# Substitutions in a minibinder against a thioredoxin family protein

The target is a thioredoxin family protein from Synechococcales.

Target sequence: MAALPPLTLFSREGCCLCAGLADRLAALPLPPQLQVVDIDTDPALKARYDLEVPVLAVGRSSGLIELPRVPPRLRGDGLERWLGKALAALSPPPA

Starting binder sequence: PSEESKRILEEAIEFHRRLLAAAKSDEARFKYKWAIRQFQIAIESDEPEESTEEFVAMVTKQAL

Predicted complex (target, then binder):
């Protein structure tokens, strides 16, 4: 099983679904590095993610690429498989 | 999701739309709009259907 790349989680204080997703990622056998970004620190992030949190993104040479919405009840192996599929569906990273 | 899960999610949307219509603050209206959005996303997803009632309860608790 390939290790997951570093991920970014757009989040906010008091978001239980955001905290739950972070917890499920940390519980994976090989947890990815996770940068949690508080959208309320930046008006542009708030405007973009206010109704959408939690949002996962992955870094590419072109910048952050948002993943599709993580199904909220996936965990463990199901979550790993879903993430692998979502990452594969984003074109391979540039060489 | 299953037809049963869609029904549960649609009922939750209707419940929160009534809360939204009666809301007295921008903070409350925002939380209800966020909850409605989460339920709409779940209706459109291919997620496993386990415990849709638990998901609805979790989102509702955050919004209230």
């Amino acid at each position: 099983m390939a290790a997951l790349p570093p991920l970014t989680l757009f989040s906010r204080e008091g978001c239980c679904l955001c905290a739950g997703l972070a917890d499920r990622l940390a519980a994976l056998p090989l947890p990815p590095q996770l940068q949690v970004v508080d959208i309320d620190t930046d008006p542009a992030l708030k405007a973009r993610y206010d109704l959408e949190v939690p949002v996962l993104a992955v870094g590419r040479s072109s910048g952050l690429i948002e993943l599709p919405r993580v199904p909220p009840r996936l965990r463990g192996d199901g979550l790993e498989r879903w993430l692998g599929k979502a990452l594969a569906a984003l074109s391979p990273p540039p060489a | 999701p299953s037809e049963e899960s869609k029904r549960i999610l649609e009922e939750a949307i209707e419940f929160h739309r009534r809360l939204l219509a009666a809301a007295k603050s921008d903070e409350a209206r925002f939380k209800y709009k966020w909850a409605i959005r989460q339920f709409q996303i779940a209706i459109e997803s291919d997620e496993p259907e386990e415990s849709t009632e638990e998901f609805v309860a979790m989102v509702t608790k955050q919004a209230l």

All structures, and all gains or losses in binding, are computed rather than measured.

## Variant 1

Binder Q38 hydrogen-bonds to target R69 and the L51 backbone, while binder E47 rests on target P71 and P72. Binder Q62 touches target C15 and C16 and bonds to the backbone of C16 and L17. What do Q38Y, E47V and Q62Y do together?

Result: A large predicted loss, so the starting design remains the running best. The complex cannot be modelled reliably. Losing the glutamines' hydrogen bonds may contribute, but no substitution is isolated.

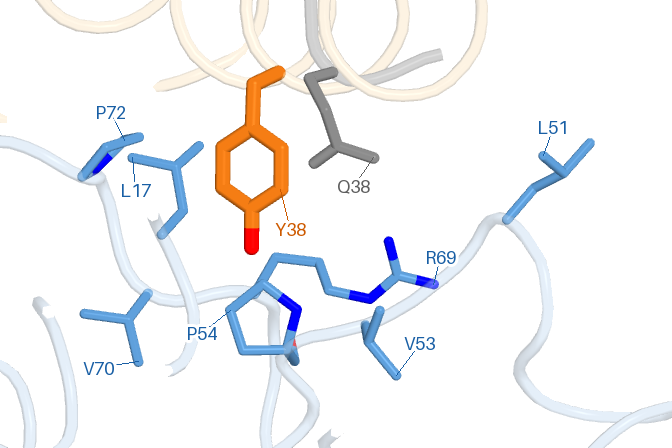
Q38Y near target L51, V53 and R69, with the old side chain gray, the new one orange and target residues blue. In every panel, a dashed line is a polar contact in that particular model; the text follows the consensus of the predictions, so the two can differ.

## Variant 2

Binder R37 lies against target L51 and forms a salt bridge with E52. The backbone of binder E50 bonds to target R73, and binder F55 contacts target P72 and R73. How do R37G, E50N and F55G fare?

Result: The variant ranks far lower, with no dependable placement. Glycine removes side-chain contacts and tends to destabilize helices, either of which could be responsible.

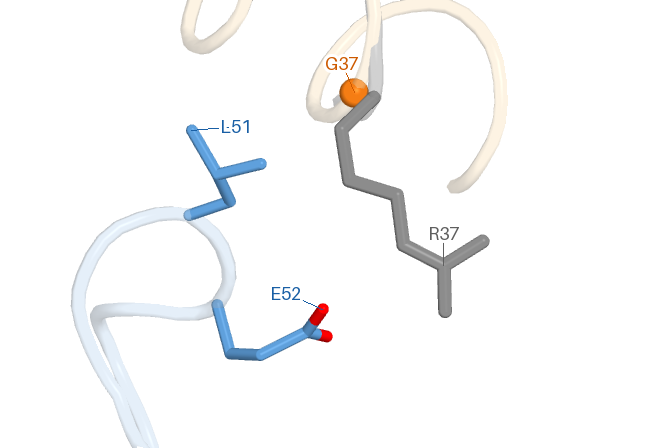
R37G, overlaid on the earlier design's pose, beside target L51 and E52.

## Variant 3

Binder F30 sits against target R12, D50 and L51. Binder S45, in a loop, has no lasting contact, and binder S51 grazes target R73. What follows from F30H, S45T and S51D?

Result: Predicted binding is essentially unchanged, and the substitutions are not kept. H30 hydrogen-bonds to the side chain and backbone of target D50, T45 reaches target P71, and binder K33 meets target L51. These contacts bring no net advantage here.

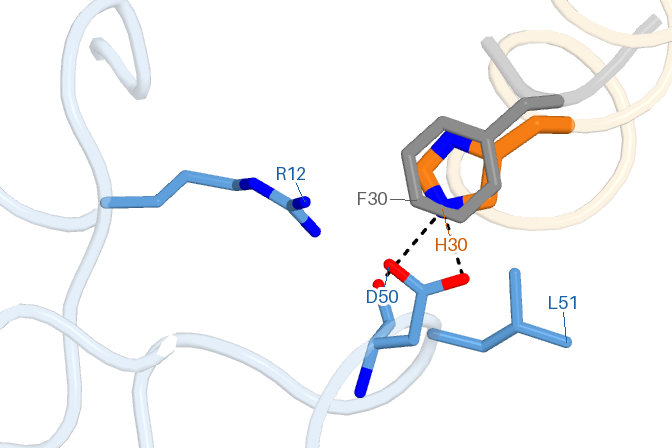
F30H beside target R12, D50 and L51.

## Variant 4

Binder Q38 bonds to target L51 and R69, binder E47 touches target P71 and P72, and the backbone of binder E49 bonds to target R73. Where do Q38N, E47V and E49D leave the design?

Result: It ranks lower, and its contacts are too uncertain to read. All three side chains shorten and may reach the target less well, but the cause is unresolved.

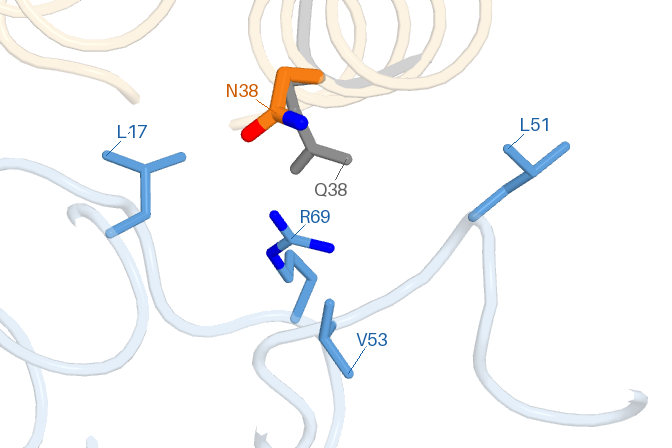
Q38N, overlaid on the earlier design's pose, near target L17, L51, V53 and R69.

## Variant 5

On the binder's second helix, F30 contacts target R12, D50 and L51, K33 skims target L51, and Q38 bonds to target L51 and R69. What is the effect of F30Y, K33I and Q38A?

Result: The predicted loss is large, and no trustworthy arrangement emerges. Alanine cannot make the side-chain hydrogen bonds of Q38, a plausible cost, although the other substitutions may share the blame.

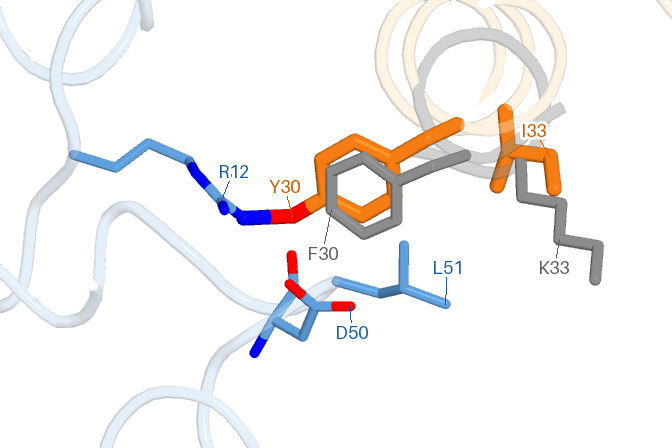
F30Y and K33I beside target R12, D50 and L51.

## Variant 6

The amide of binder Q38 links target R69 and the L51 backbone. What happens with Q38N alone?

Result: The ranking holds about level, and the running best stays. N38 keeps the bond to target R69 and touches L17, but gives up the L51 bond. Elsewhere, binder S45 and E47 gain contacts while F30, M58 and Q62 lose some. The shorter amide seems tolerated, which points to E47V, E49D or the combination in variant 4.

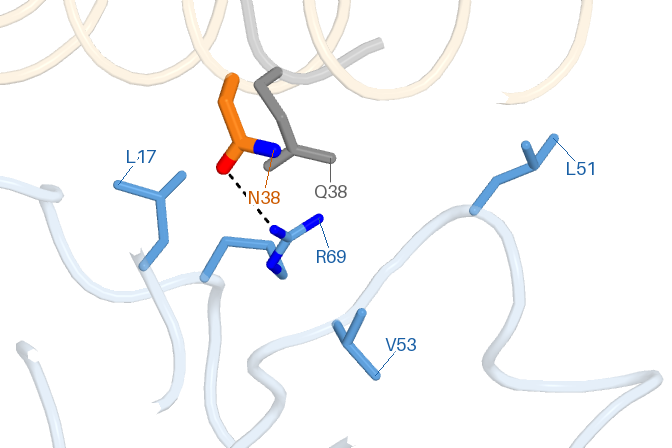
Q38N among target L17, L51, V53 and R69.

## Variant 7

Binder F30 meets target R12, D50 and L51, binder I41 leans on target R69, and binder Q62 engages target C15, C16 and L17. How does the design respond to F30W, I41Y and Q62Y?

Result: There is no clear predicted gain or loss, and nothing is retained. W30 hydrogen-bonds to target D50 and Y41 to target E52, while Y62 touches target C16 without the former backbone bonds. These changes may cancel. Since Q62Y is tolerated here, Q38Y and E47V become likelier causes in variant 1.

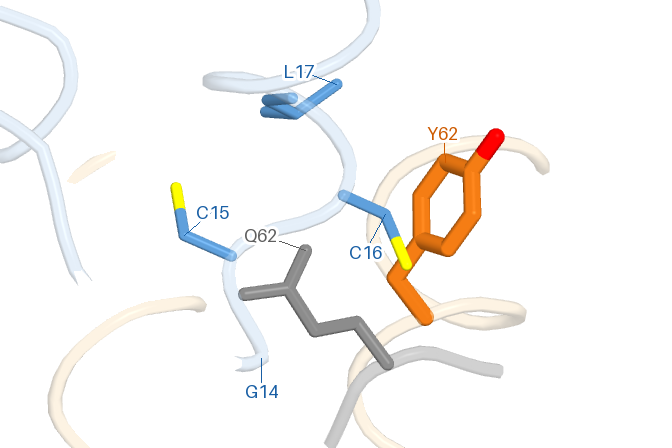
Q62Y beside target G14, C15, C16 and L17.

## Variant 8

Binder S51, early in the third helix, only brushes target R73. What does S51D do by itself?

Result: It ranks about the same and is set aside. D51 finds no stable target partner, though binder K33 gains contact with target L51. A negative charge near an arginine is apparently not enough.

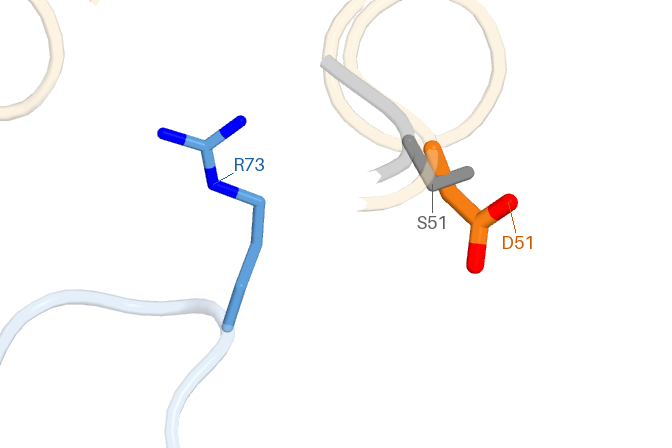
S51D near target R73.

## Variant 9

Binder R17, on the first helix, and binder S45 make no persistent target contact, while binder S51 grazes target R73. What comes of R17K, S45T and S51D?

Result: Predicted binding stays level, leaving the running best in place. K17 remains off the interface, T45 skims target R69, and D51 skims target R73. Such marginal contact probably explains the indifference.

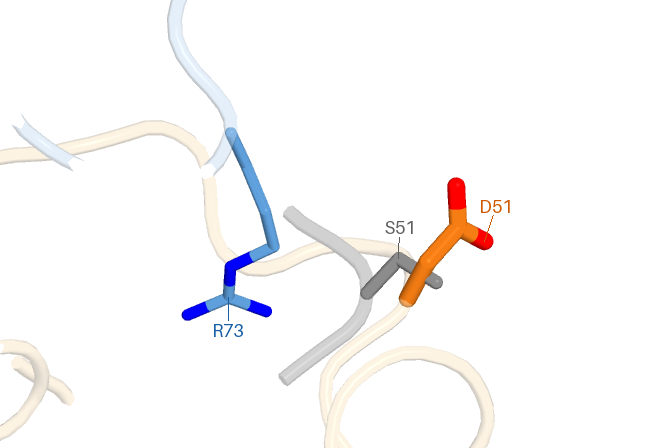
S51D with target R73.

## Variant 10

Binder E47 rests on target P71 and P72, while binder K33 and S51 lightly touch target L51 and R73, respectively. How do K33T, E47P and S51T fare?

Result: A predicted loss, without a reliable model of the complex. Proline may constrain the loop unfavorably, and threonine's branched side chain suits helices poorly, but neither explanation is tested separately.

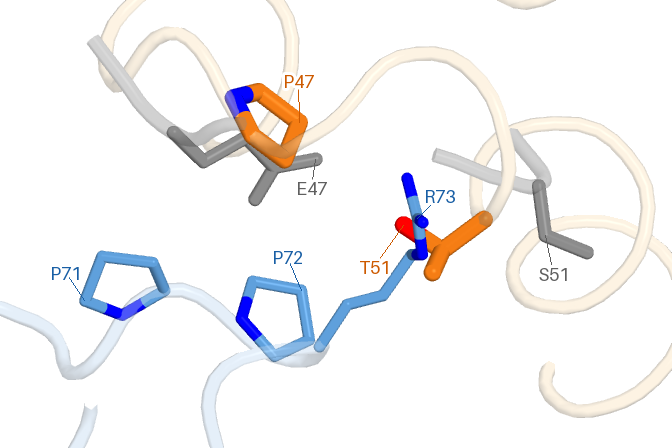
E47P and S51T, overlaid on the earlier design's pose, near target P71, P72 and R73.

## Variant 11

Binder F30, R37 and Q38 surround target L51, with R37 also pairing with target E52 and Q38 bonding to target R69. What do F30Y, R37Y and Q38E do?

Result: The design ranks far lower and cannot be placed with confidence. Tyrosine cannot preserve the salt bridge, and glutamate lacks the amide's hydrogen-bond donor. A more negative helix may also suit target D50 and E52 poorly.

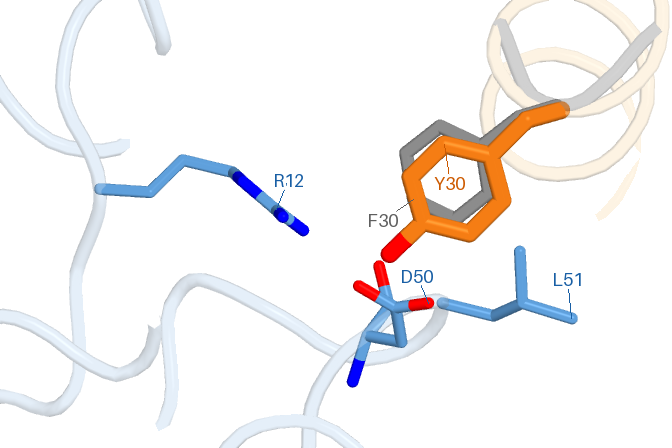
F30Y, overlaid on the earlier design's pose, beside target R12, D50 and L51.

## Variant 12

The ring of binder F55 lies against target P72 and R73. What is the effect of F55W?

Result: The rank is little changed, so F55 stays. W55 contacts target R69 and P72, and binder P48 picks up target P71. The site seems to accept a larger aromatic ring without rewarding it.

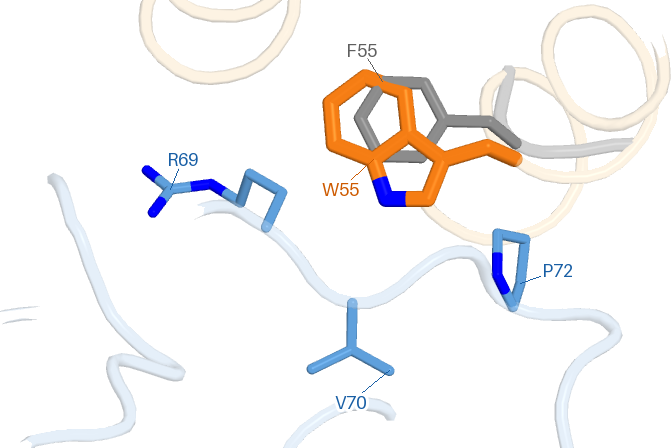
F55W near target R69, V70 and P72, with the old binder overlaid on the new pose.

## Variant 13

Binder F30 presents a nonpolar ring to target R12, D50 and L51. How does F30H fare alone?

Result: A predicted gain makes this the running best. H30 leaves target R12, stays against D50 and L51, and hydrogen-bonds to the side chain and backbone of D50. Binder K33 also settles against target L51. A polar ring plausibly suits the aspartate better. Variant 3 has the same bonds without a gain, so its other substitutions may offset the benefit, though the contacts do not show how.

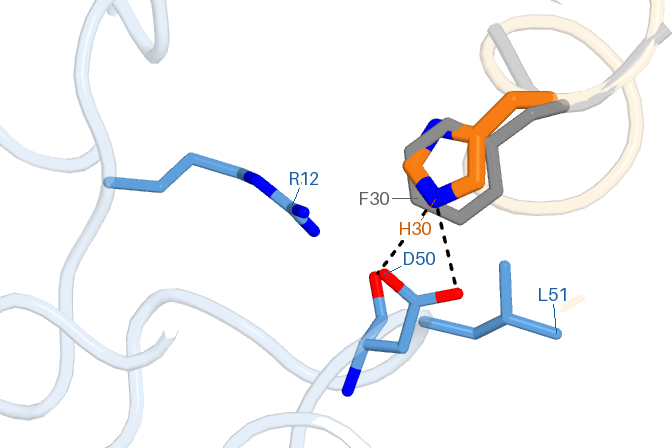
F30H with target R12, D50 and L51.

## Variant 14

In the running best, now carrying H30, binder K33 lies against target L51. What does K33R do?

Result: It ranks lower, and K33 is kept. R33 retains both the positive charge and the contact with target L51, so the contacts leave this loss unexplained.

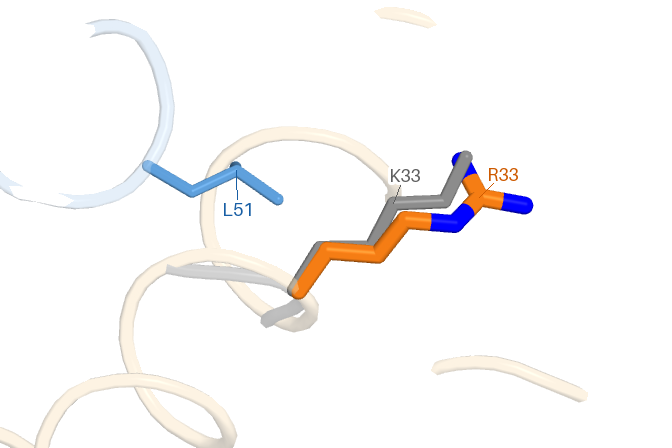
K33R beside target L51.

## Variant 15

In the running best, binder E47 only grazes target R69 and P71, binder S51 has no lasting contact, and binder F55 touches target R69 and P72. What follows from E47W, S51D and F55Y?

Result: The predicted gain is large, and all three enter the running best. W47 spreads across target R69, V70, P71 and P72 and hydrogen-bonds to the R69 backbone. D51 contacts target P71 through R73 and bonds to the R73 backbone. Y55 stays on target P72, and binder Q62 adds contact with target L17.

Tryptophan's broad ring plausibly suits this proline-rich loop and may help position D51, which brings no gain alone. The credit nevertheless belongs to the set.

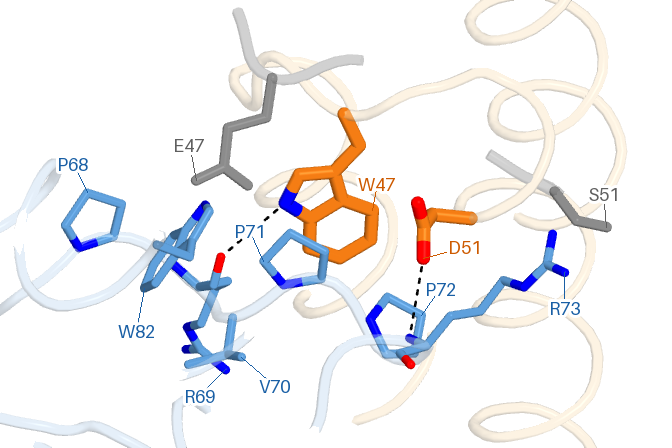
E47W and S51D along target R69, V70, P71, P72 and R73.

## Variant 16

Binder E4 and P48 have no stable target contact in the running best, while binder Q38 bonds to target R69 and the L51 backbone. Where do E4R, Q38N and P48S leave the design?

Result: It ranks higher and becomes the running best. S48 hydrogen-bonds to target R73, N38 preserves the glutamine's bonds, and R4 stays off the interface. Binder I41 and E54 gain contact with target E52 and P72, respectively. The serine hydroxyl is a plausible contributor, since Q38N alone is neutral in the starting design, but its effect is not isolated.

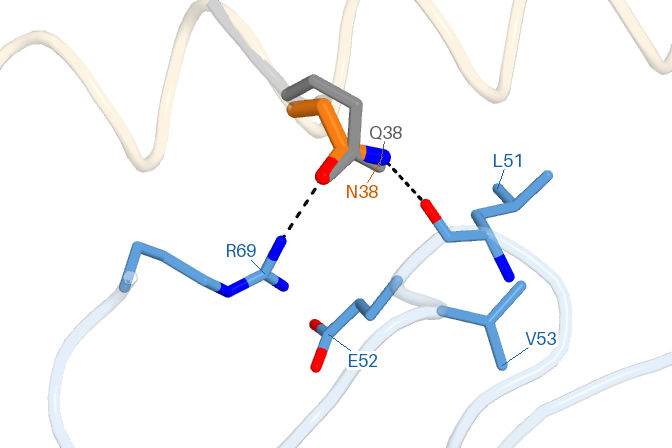
Q38N among target L51, E52, V53 and R69.

## What the predictions favor

The best design overall is variant 16, which ranks far higher than the start and carries E4R, F30H, Q38N, E47W, P48S, S51D and F55Y.

Final binder sequence: PSERSKRILEEAIEFHRRLLAAAKSDEARHKYKWAIRNFQIAIESDWSEEDTEEYVAMVTKQAL

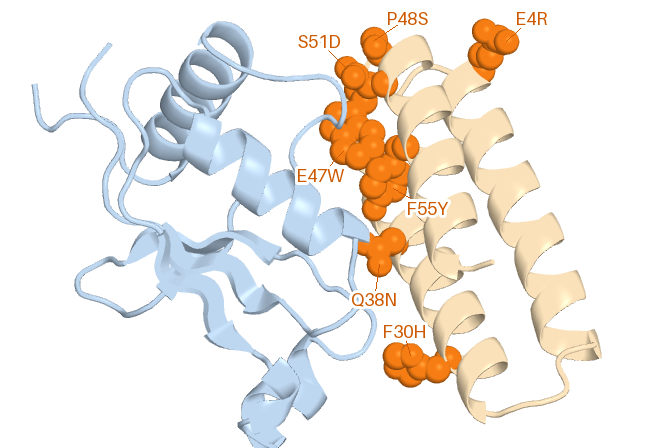
The final complex, with the target pale blue, the binder pale orange and side chains that differ from the start as orange spheres.

On the binder's second helix, the predictions favor histidine at 30, facing target D50, and lysine over arginine at 33. An amide at 38, either glutamine or asparagine, can link target L51 and R69. Binder R37 supplies the salt bridge to target E52. Binder W34, never varied, contacts target L17 and L51 and bonds to the V53 backbone.

Against the target loop from R69 to R73, the favored combination is tryptophan at binder position 47, serine at 48 and aspartate at 51, which forms a salt bridge with target R73 in the final model. An aromatic ring at 55 covers target P72, while binder M58 and Q62 hold the region around target L17.

The combinations to avoid, on these predictions, remove the amide at 38, replace R37, or put tyrosine at 30, valine or proline at 47, or glycine at 55. Each of these changes appears only alongside others, so its individual cost remains uncertain.